# Editing a nanobody against a decapod ribonuclease P subunit

A phenylalanine, next to a proline in a loop, marks this site on the putative ribonuclease P protein subunit p14 from Decapoda. The binder is a nanobody, numbered sequentially rather than by an antibody scheme. Nothing here is measured: all structures and effects on binding are computed.

Target: MKQLESKYWYLKVHMDYERKNLPFQLTAELVKVVIVGAIDIMFGELSSCLPLDVLKFNEKTGIVILRVPKDNYAKVRAALTVCPSMRVGAVDVPVIYTTQQASSCLLSLAGPERSIV

Starting nanobody: QVQLQESGGGLVEAGGSLRLSCLGSGLTISNYDMGWFRQAPGKEREFVASIYSNDGRTNYADSVKGRFTISRDNAKNTVYLQMSSLKPEDTAVYYCAGLNSYGQSVWGQGTQVTVSS

This is the structural model for those sequences.
Amino acid sequence: MKQLESKYWYLKVHMDYERKNLPFQLTAELVKVVIVGAIDIMFGELSSCLPLDVLKFNEKTGIVILRVPKDNYAKVRAALTVCPSMRVGAVDVPVIYTTQQASSCLLSLAGPERSIV
Amino acid sequence: QVQLQESGGGLVEAGGSLRLSCLGSGLTISNYDMGWFRQAPGKEREFVASIYSNDGRTNYADSVKGRFTISRDNAKNTVYLQMSSLKPEDTAVYYCAGLNSYGQSVWGQGTQVTVSS
């Protein structure tokens, strides 16, 4: 089988939020929930079925690596651009999402230190 | 059935103390970030205190720092909120809540705390 074209975009996203007094600790799994929630706010409940993966989350830097099917890319970018908060356990926490890099190749997101996050 | 049950609320004079308890049934509270929230009539629910499952780090709302202490007794499957130097502004229904790393939440039914002048 020859190499297939990537069906995914990989996003390096910075989450800027107040870490002091955060009611619950963010994990990669919870970050998926809050990002899917941002899409739901913008596009409705059916969007919660979107296949989106959080590949890595670094709590100290706030950097998350997302894998997004190309068909869903526009919705994810739009939701992250406009959403002013994340819902953590029925609590809204202000957040700013900044997409630092988007690529069809995961390794291209690695910095000079060869660390994706 | 997964359930949280608060107790220890009541009427207390300003300057007094109360200890709230939150008993977990059908869940192991050490697997959850646990927190206390409160809601006064006509107001939005607000964060009071939390304790992280992984490292026991505690967080407090600025309005209660130095007066309230959250703690956890894993052997009794119970979370506590020790409230001291109570003020009339602390009057609210107090809710216990838990959140695991997968975004699954559980909420108690609440216990009334009333602080009289």

The nanobody initially gathers Asp33, Phe37, Tyr52 and Leu99 around that phenylalanine, target Phe24, while Phe37, Phe47 and Ser50 meet target Pro23. Each variant is built from, and compared with, the best design so far, called the current lead.

## L99V and S101A

Before ordering L99V with S101A, should we expect binding to suffer?

Result: Yes, predicted binding suffers. In CDR3, Leu99 rests against target Phe24 and Leu30, and the backbone of Ser101 hydrogen-bonds to target Thr27. The variant has no dependable placement. Valine may be too short for this greasy patch, though either edit could be responsible.

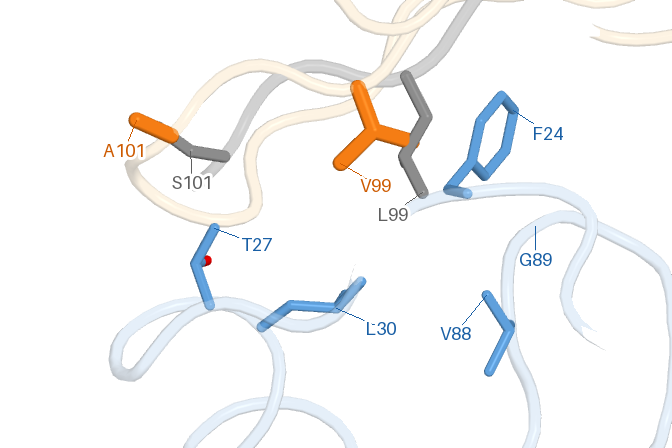
L99V and S101A near target Phe24, Thr27 and Leu30, with old side chains gray, new ones orange and target residues blue. In every panel, a dashed line is a polar contact in that particular model; the text goes by what most predictions agree on, which may be fewer bonds.

## Y52R and S101P

Would the Y52R, S101P variant outcompete the current lead?

Result: No, it is predicted to lose. Tyr52, in CDR2, lies against target Phe24 and Gln25 and hydrogen-bonds to the Leu22 backbone. Flexible, charged arginine may imitate that ring poorly. The variant's position is uncertain, leaving proline's effect unknown.

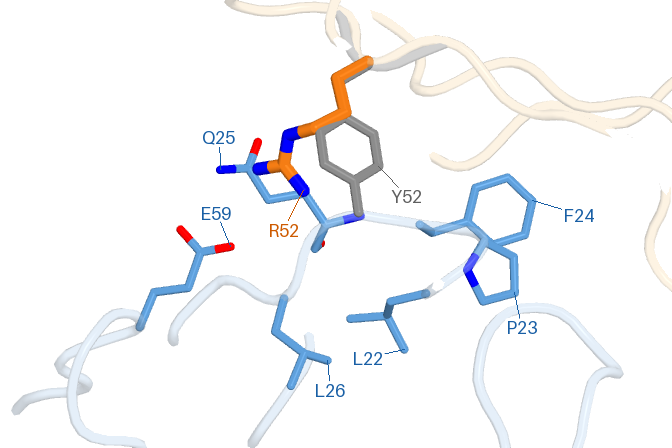
Y52R, overlaid on the earlier pose, near target Leu22, Phe24 and Gln25.

## N59D and L99N

Do N59D and L99N push affinity up or down?

Result: Down, in the model. Asn59, in CDR2, only grazes target Asn21 and Leu22, whereas Leu99 makes hydrophobic contact. No reliable complex emerges, perhaps because polar asparagine suits target Phe24 and Leu30 badly.

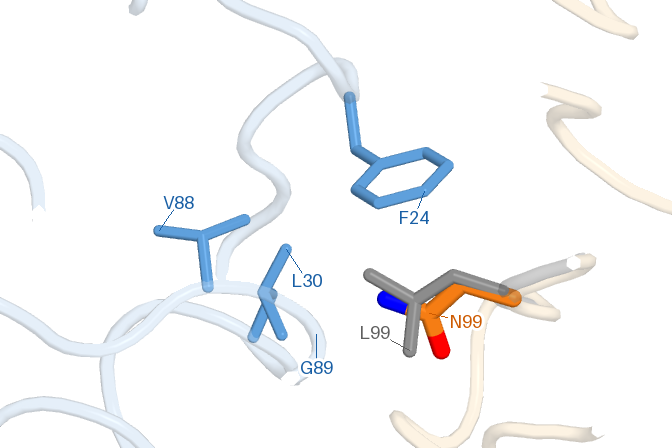
L99N, overlaid on the earlier pose, near target Phe24 and Leu30.

## S50T and S101L

Would you expect S50T with S101L to help the binder engage?

Result: No, they should hinder it, and the modelled placement becomes doubtful. Ser50, in CDR2, touches target Pro23 and hydrogen-bonds to its backbone. Threonine keeps a hydroxyl, but its extra methyl may crowd the loop; leucine also adds bulk near target Thr27.

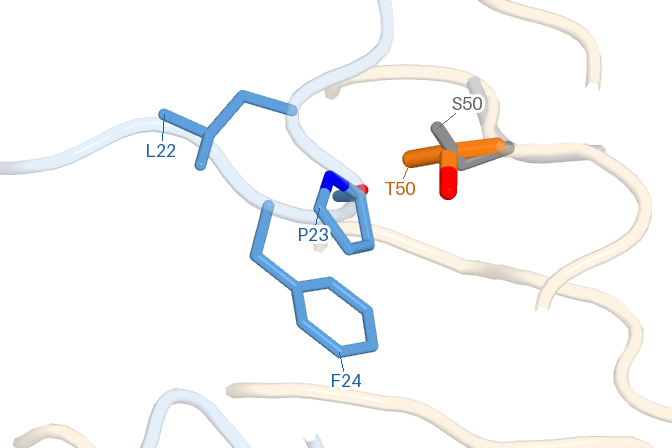
S50T, overlaid on the earlier pose, near target Leu22, Pro23 and Phe24.

## Y52F and N59I

Are Y52F and N59I likely to hurt binding?

Result: Yes, weaker binding is predicted, without a settled arrangement. Phenylalanine keeps the ring of Tyr52 but drops the hydroxyl, its likely link to the target Leu22 backbone. Isoleucine removes another polar group beside the same loop.

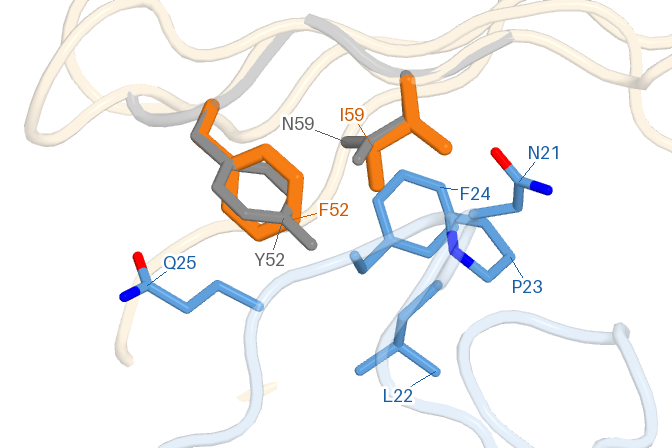
Y52F and N59I, overlaid on the earlier pose, near target Asn21, Leu22 and Phe24.

## S53R and S101P

Would S53R with S101P beat the current lead?

Result: Yes, the prediction improves, and this becomes the current lead. In CDR2, Ser53 has no lasting contact, while Arg53 brushes target Gln25 and Thr27. Pro101 keeps the backbone bond to target Thr27 and adds one to the Leu30 backbone, although Phe47 loses target Asn21 and Leu99 loses target Leu30. Proline may steady CDR3, but neither edit can be credited alone.

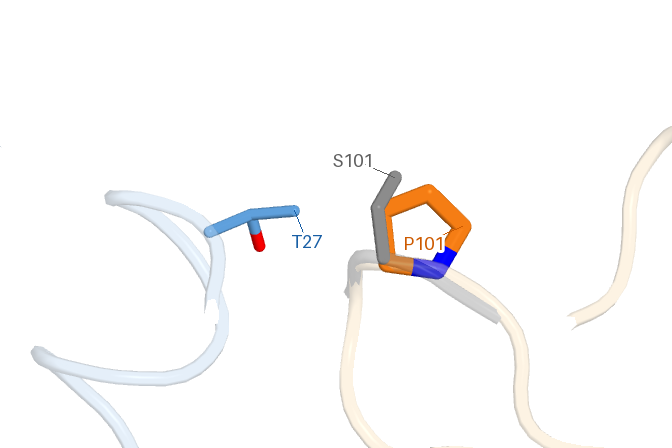
S101P beside target Thr27.

## Y52F and N59A

Which way do Y52F and N59A move affinity?

Result: Sharply down, by prediction, with no trustworthy docking. Alanine trims Asn59, which only skims target Arg19 and Leu22. Losing the Tyr52 hydroxyl, and presumably its bond to target Leu22, seems the likelier cause.

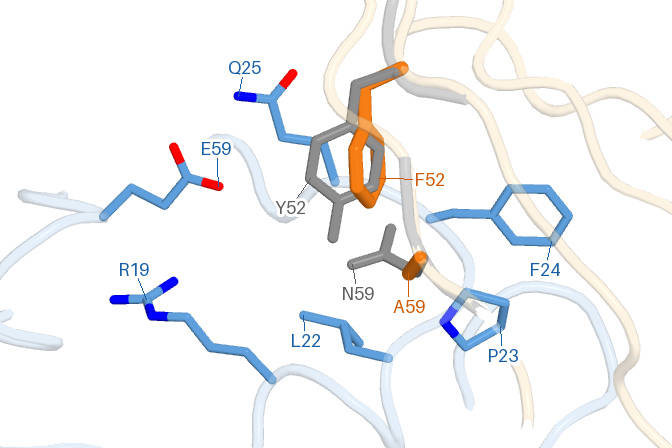
Y52F and N59A, overlaid on the earlier pose, near target Arg19, Leu22 and Phe24.

## R53K and R57D

Should R53K with R57D help engagement?

Result: No, they are expected to hinder it greatly, leaving the binder's position unresolved. Lysine conserves the charge of the lightly engaged Arg53. Arg57, also in CDR2, sits near the like-charged target Arg19 but forms a salt bridge with target Glu59, an attraction that aspartate would plausibly turn into repulsion.

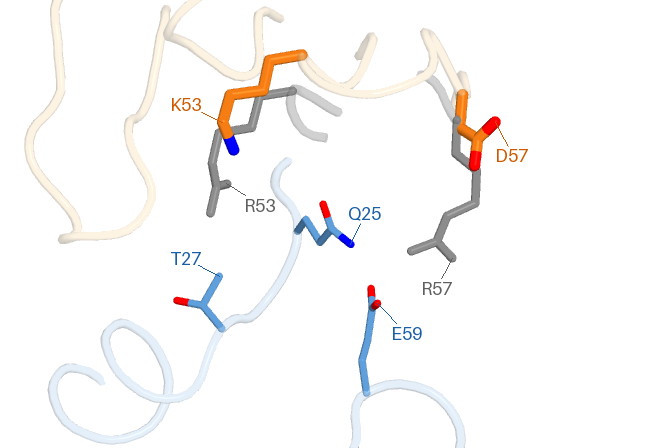
R57D and R53K near target Gln25, Thr27 and Glu59.

## N54D and G103R

Before ordering N54D with G103R, should we anticipate a loss?

Result: Yes, a large predicted loss, with no clear binding geometry. Asn54 in CDR2 lightly touches target Gln25, as Gly103 in CDR3 does target Leu30. Such faint contacts explain little, though a bulky, charged arginine may be unwelcome beside the target's hydrophobic helix residues.

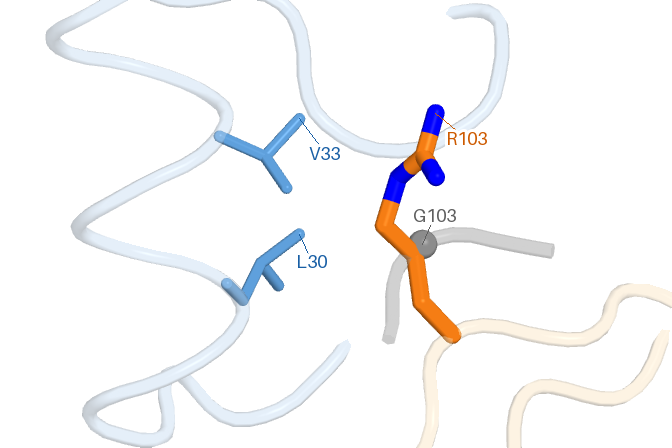
G103R near target Leu30 and Val33.

## G56S and P101S

Could the G56S, P101S variant outcompete the current lead?

Result: No, it is predicted to lose heavily and cannot be placed reliably. Pro101 makes backbone bonds to target Thr27 and Leu30, while Gly56 in CDR2 has no regular partner. Serine at 101 is compatible with the starting complex, so the trouble may involve a turn that needs glycine at 56.

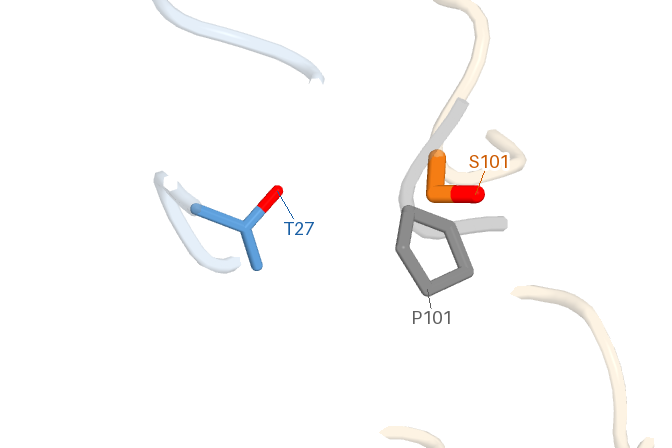
P101S beside target Thr27.

## Y52R and P101S

Do Y52R and P101S raise or lower affinity?

Result: They lower it steeply in the model, and the docking is uncertain. Y52R now loses with either serine or proline at 101. That points toward the missing tyrosine and its contacts with target Leu22, Phe24 and Gln25, without isolating it.

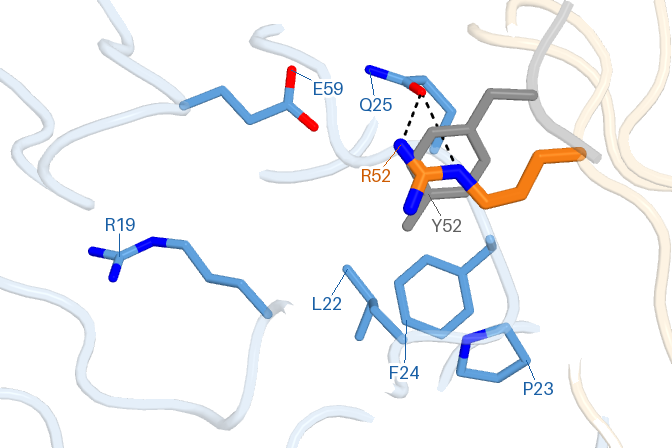
Y52R near target Leu22, Phe24 and Gln25.

## D33T and Y52D

Would you expect D33T with Y52D to aid engagement?

Result: No, predicted engagement is far poorer, with no convincing fit. Asp33, in CDR1, lies against target Phe24 and Gln25 and hydrogen-bonds to the Gln25 backbone. Threonine may not reproduce that bond, and aspartate at 52 removes the ring covering the same residues.

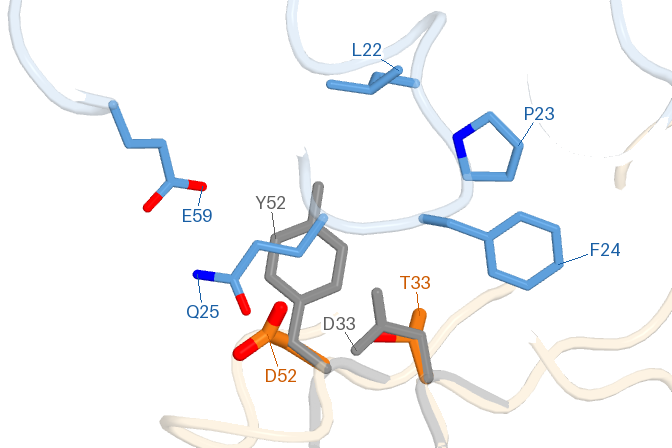
Y52D and D33T, overlaid on the earlier pose, near target Leu22, Phe24 and Gln25.

## D33F and S50V

Is D33F with S50V likely to harm binding?

Result: Yes, severely, according to the prediction, which finds no secure placement. Neither new side chain can replace the hydrogen bonds from Asp33 and Ser50 to the backbone of target Gln25 and Pro23. Despite its hydrophobic side chains, this loop seems to need polar partners.

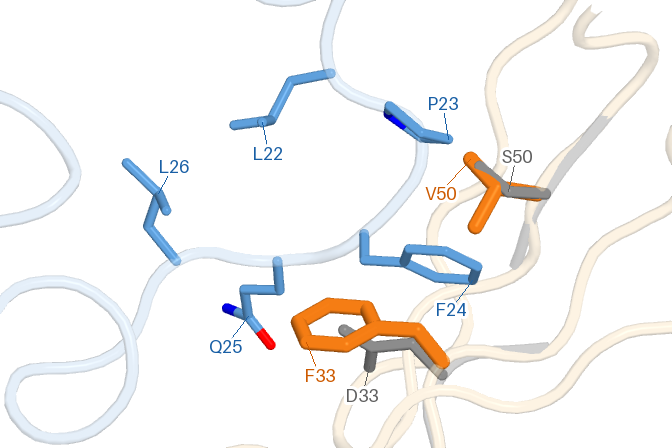
D33F and S50V, overlaid on the earlier pose, near target Pro23, Phe24 and Gln25.

## Y52F and D55G

Would Y52F with D55G overtake the current lead?

Result: No, it is predicted to fall far behind, with its orientation in doubt. Asp55, in CDR2, scarcely reaches target Gln25, although glycine could loosen the binder's loop. The recurring suspect is the loss of Tyr52's bond to target Leu22.

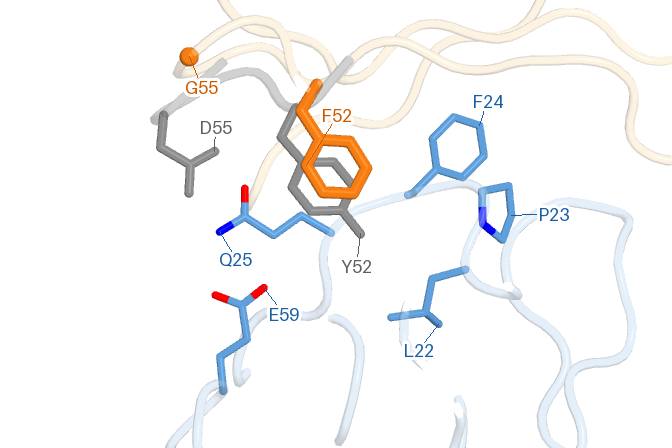
Y52F and D55G near target Leu22, Phe24 and Gln25.

## D55N and L99F

Do D55N and L99F send affinity up or down?

Result: Strongly up, by prediction, and both edits enter the current lead. Asn55 grazes target Gln25 just as aspartate does. Where Leu99 meets target Phe24 and Gly89, Phe99 reaches Pro23, Phe24 and Val91, suggesting that the larger ring fills the space between two target loops better.

The surroundings shift too. Framework Arg45 gains a bond to the target Ala90 backbone, Phe47 regains target Asn21, and Ser50 moves its bond from target Pro23 to Leu22. Phe37 loses target Phe24, and Pro101 its bond to target Thr27.

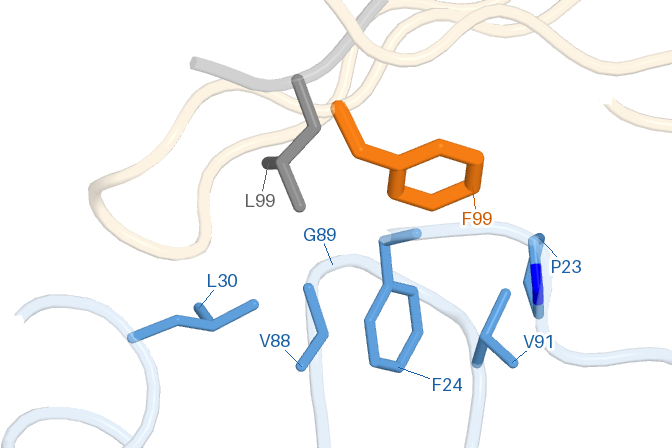
L99F among target Pro23, Phe24, Gly89 and Val91.

## D33H and Y52F

Should D33H with Y52F improve engagement?

Result: No, modelled engagement is much worse, and no dependable complex appears. Tyr52 now hydrogen-bonds to the backbone of both target Leu22 and Phe24, which phenylalanine's side chain cannot do. Bulkier histidine may also disturb Asp33's bond to target Gln25.

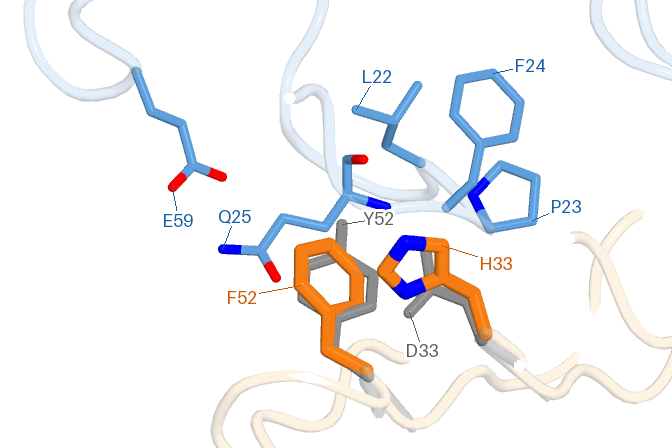
Y52F and D33H, overlaid on the earlier pose, near target Leu22, Phe24 and Gln25.

## N55D and P101S

Before ordering N55D with P101S, should we expect weaker binding?

Result: No, predicted binding improves, and these reversions give a new current lead. Either residue at 55 only brushes target Gln25. Pro101 skims target Thr27, Glu29 and Leu30; Ser101 skims Glu29, Leu30 and Val33. Framework Trp107 loses target Val91. These contacts do not explain the gain, but proline is evidently dispensable with Phe99 present.

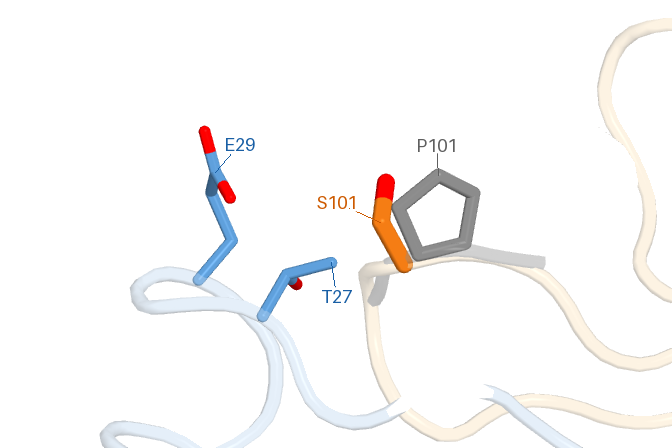
P101S near target Thr27 and Glu29.

## R53P and S105T

Would the R53P, S105T variant outcompete the current lead?

Result: No, it is predicted to lose by a wide margin. Neither residue at 53 holds a steady contact. In CDR3, Ser105 grazes target Gly89 and Ala90, whereas Thr105 grazes Val88 and Gly89. Gly103 loses its backbone bond to target Gly89, Trp107 trades target Ala90 for Val91, and Asp33 gains contact with target Gln25. Threonine may displace CDR3, or proline may distort CDR2.

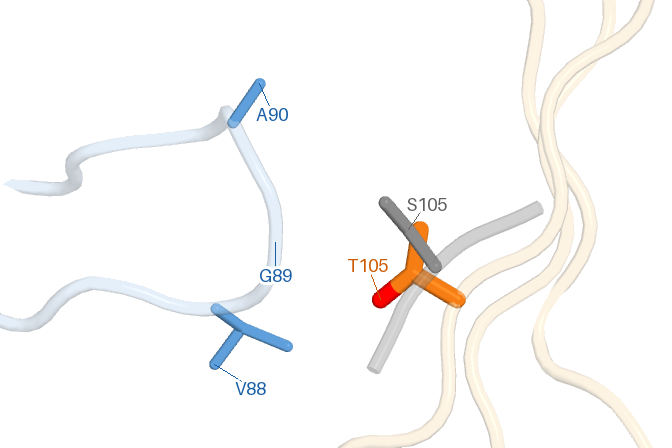
S105T near target Val88, Gly89 and Ala90.

## The resulting design

The best design comes from the N55D, P101S variant: QVQLQESGGGLVEAGGSLRLSCLGSGLTISNYDMGWFRQAPGKEREFVASIYRNDGRTNYADSVKGRFTISRDNAKNTVYLQMSSLKPEDTAVYYCAGFNSYGQSVWGQGTQVTVSS

Only S53R and L99F distinguish it from the start, and neither is tested alone. Its predicted binding is far better, and its interface is modelled with confidence.

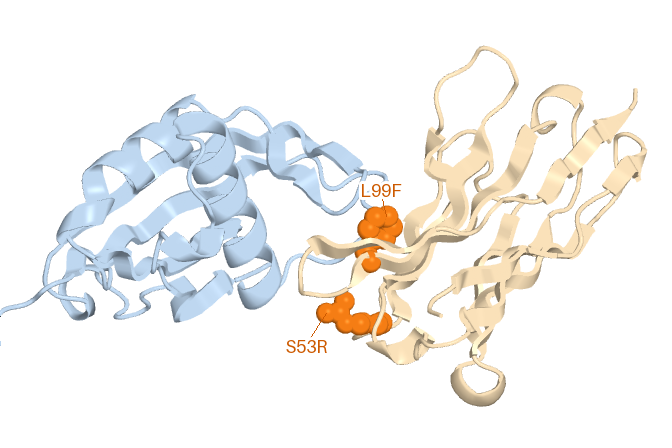
The final complex, with target pale blue, binder pale orange and side chains that differ from the start as orange spheres.

## What this target wants

The predictions favor hydrophobic cover for target Pro23 and Phe24. Binder Phe37 and Phe47 meet Pro23, while a large aromatic side chain at 99 spans both residues and target Val91. Variants with a smaller or polar residue at 99 fare worse.

They also favor polar partners for the target's backbone: Tyr52 for Leu22 and Phe24, Asp33 for Gln25, and a small Ser50, alongside Asn59, for Leu22. At the second loop, binder Gly103 bonds to target Gly89, and Arg45 and Trp107 hold target Ala90. Around the edge, binder Asn54 bonds to target Gln25, Arg57 pairs with target Glu59, and Asp62 with target Lys20.

Because edits come in pairs, individual blame remains an inference. Still, the predictions argue against replacing binder Tyr52, even with phenylalanine, altering Asp33 or Ser50, reversing the charge at 57, giving up glycine at 56 or 103, or combining proline at 53 with threonine at 105. The preference at 101 appears to depend on the rest of the design.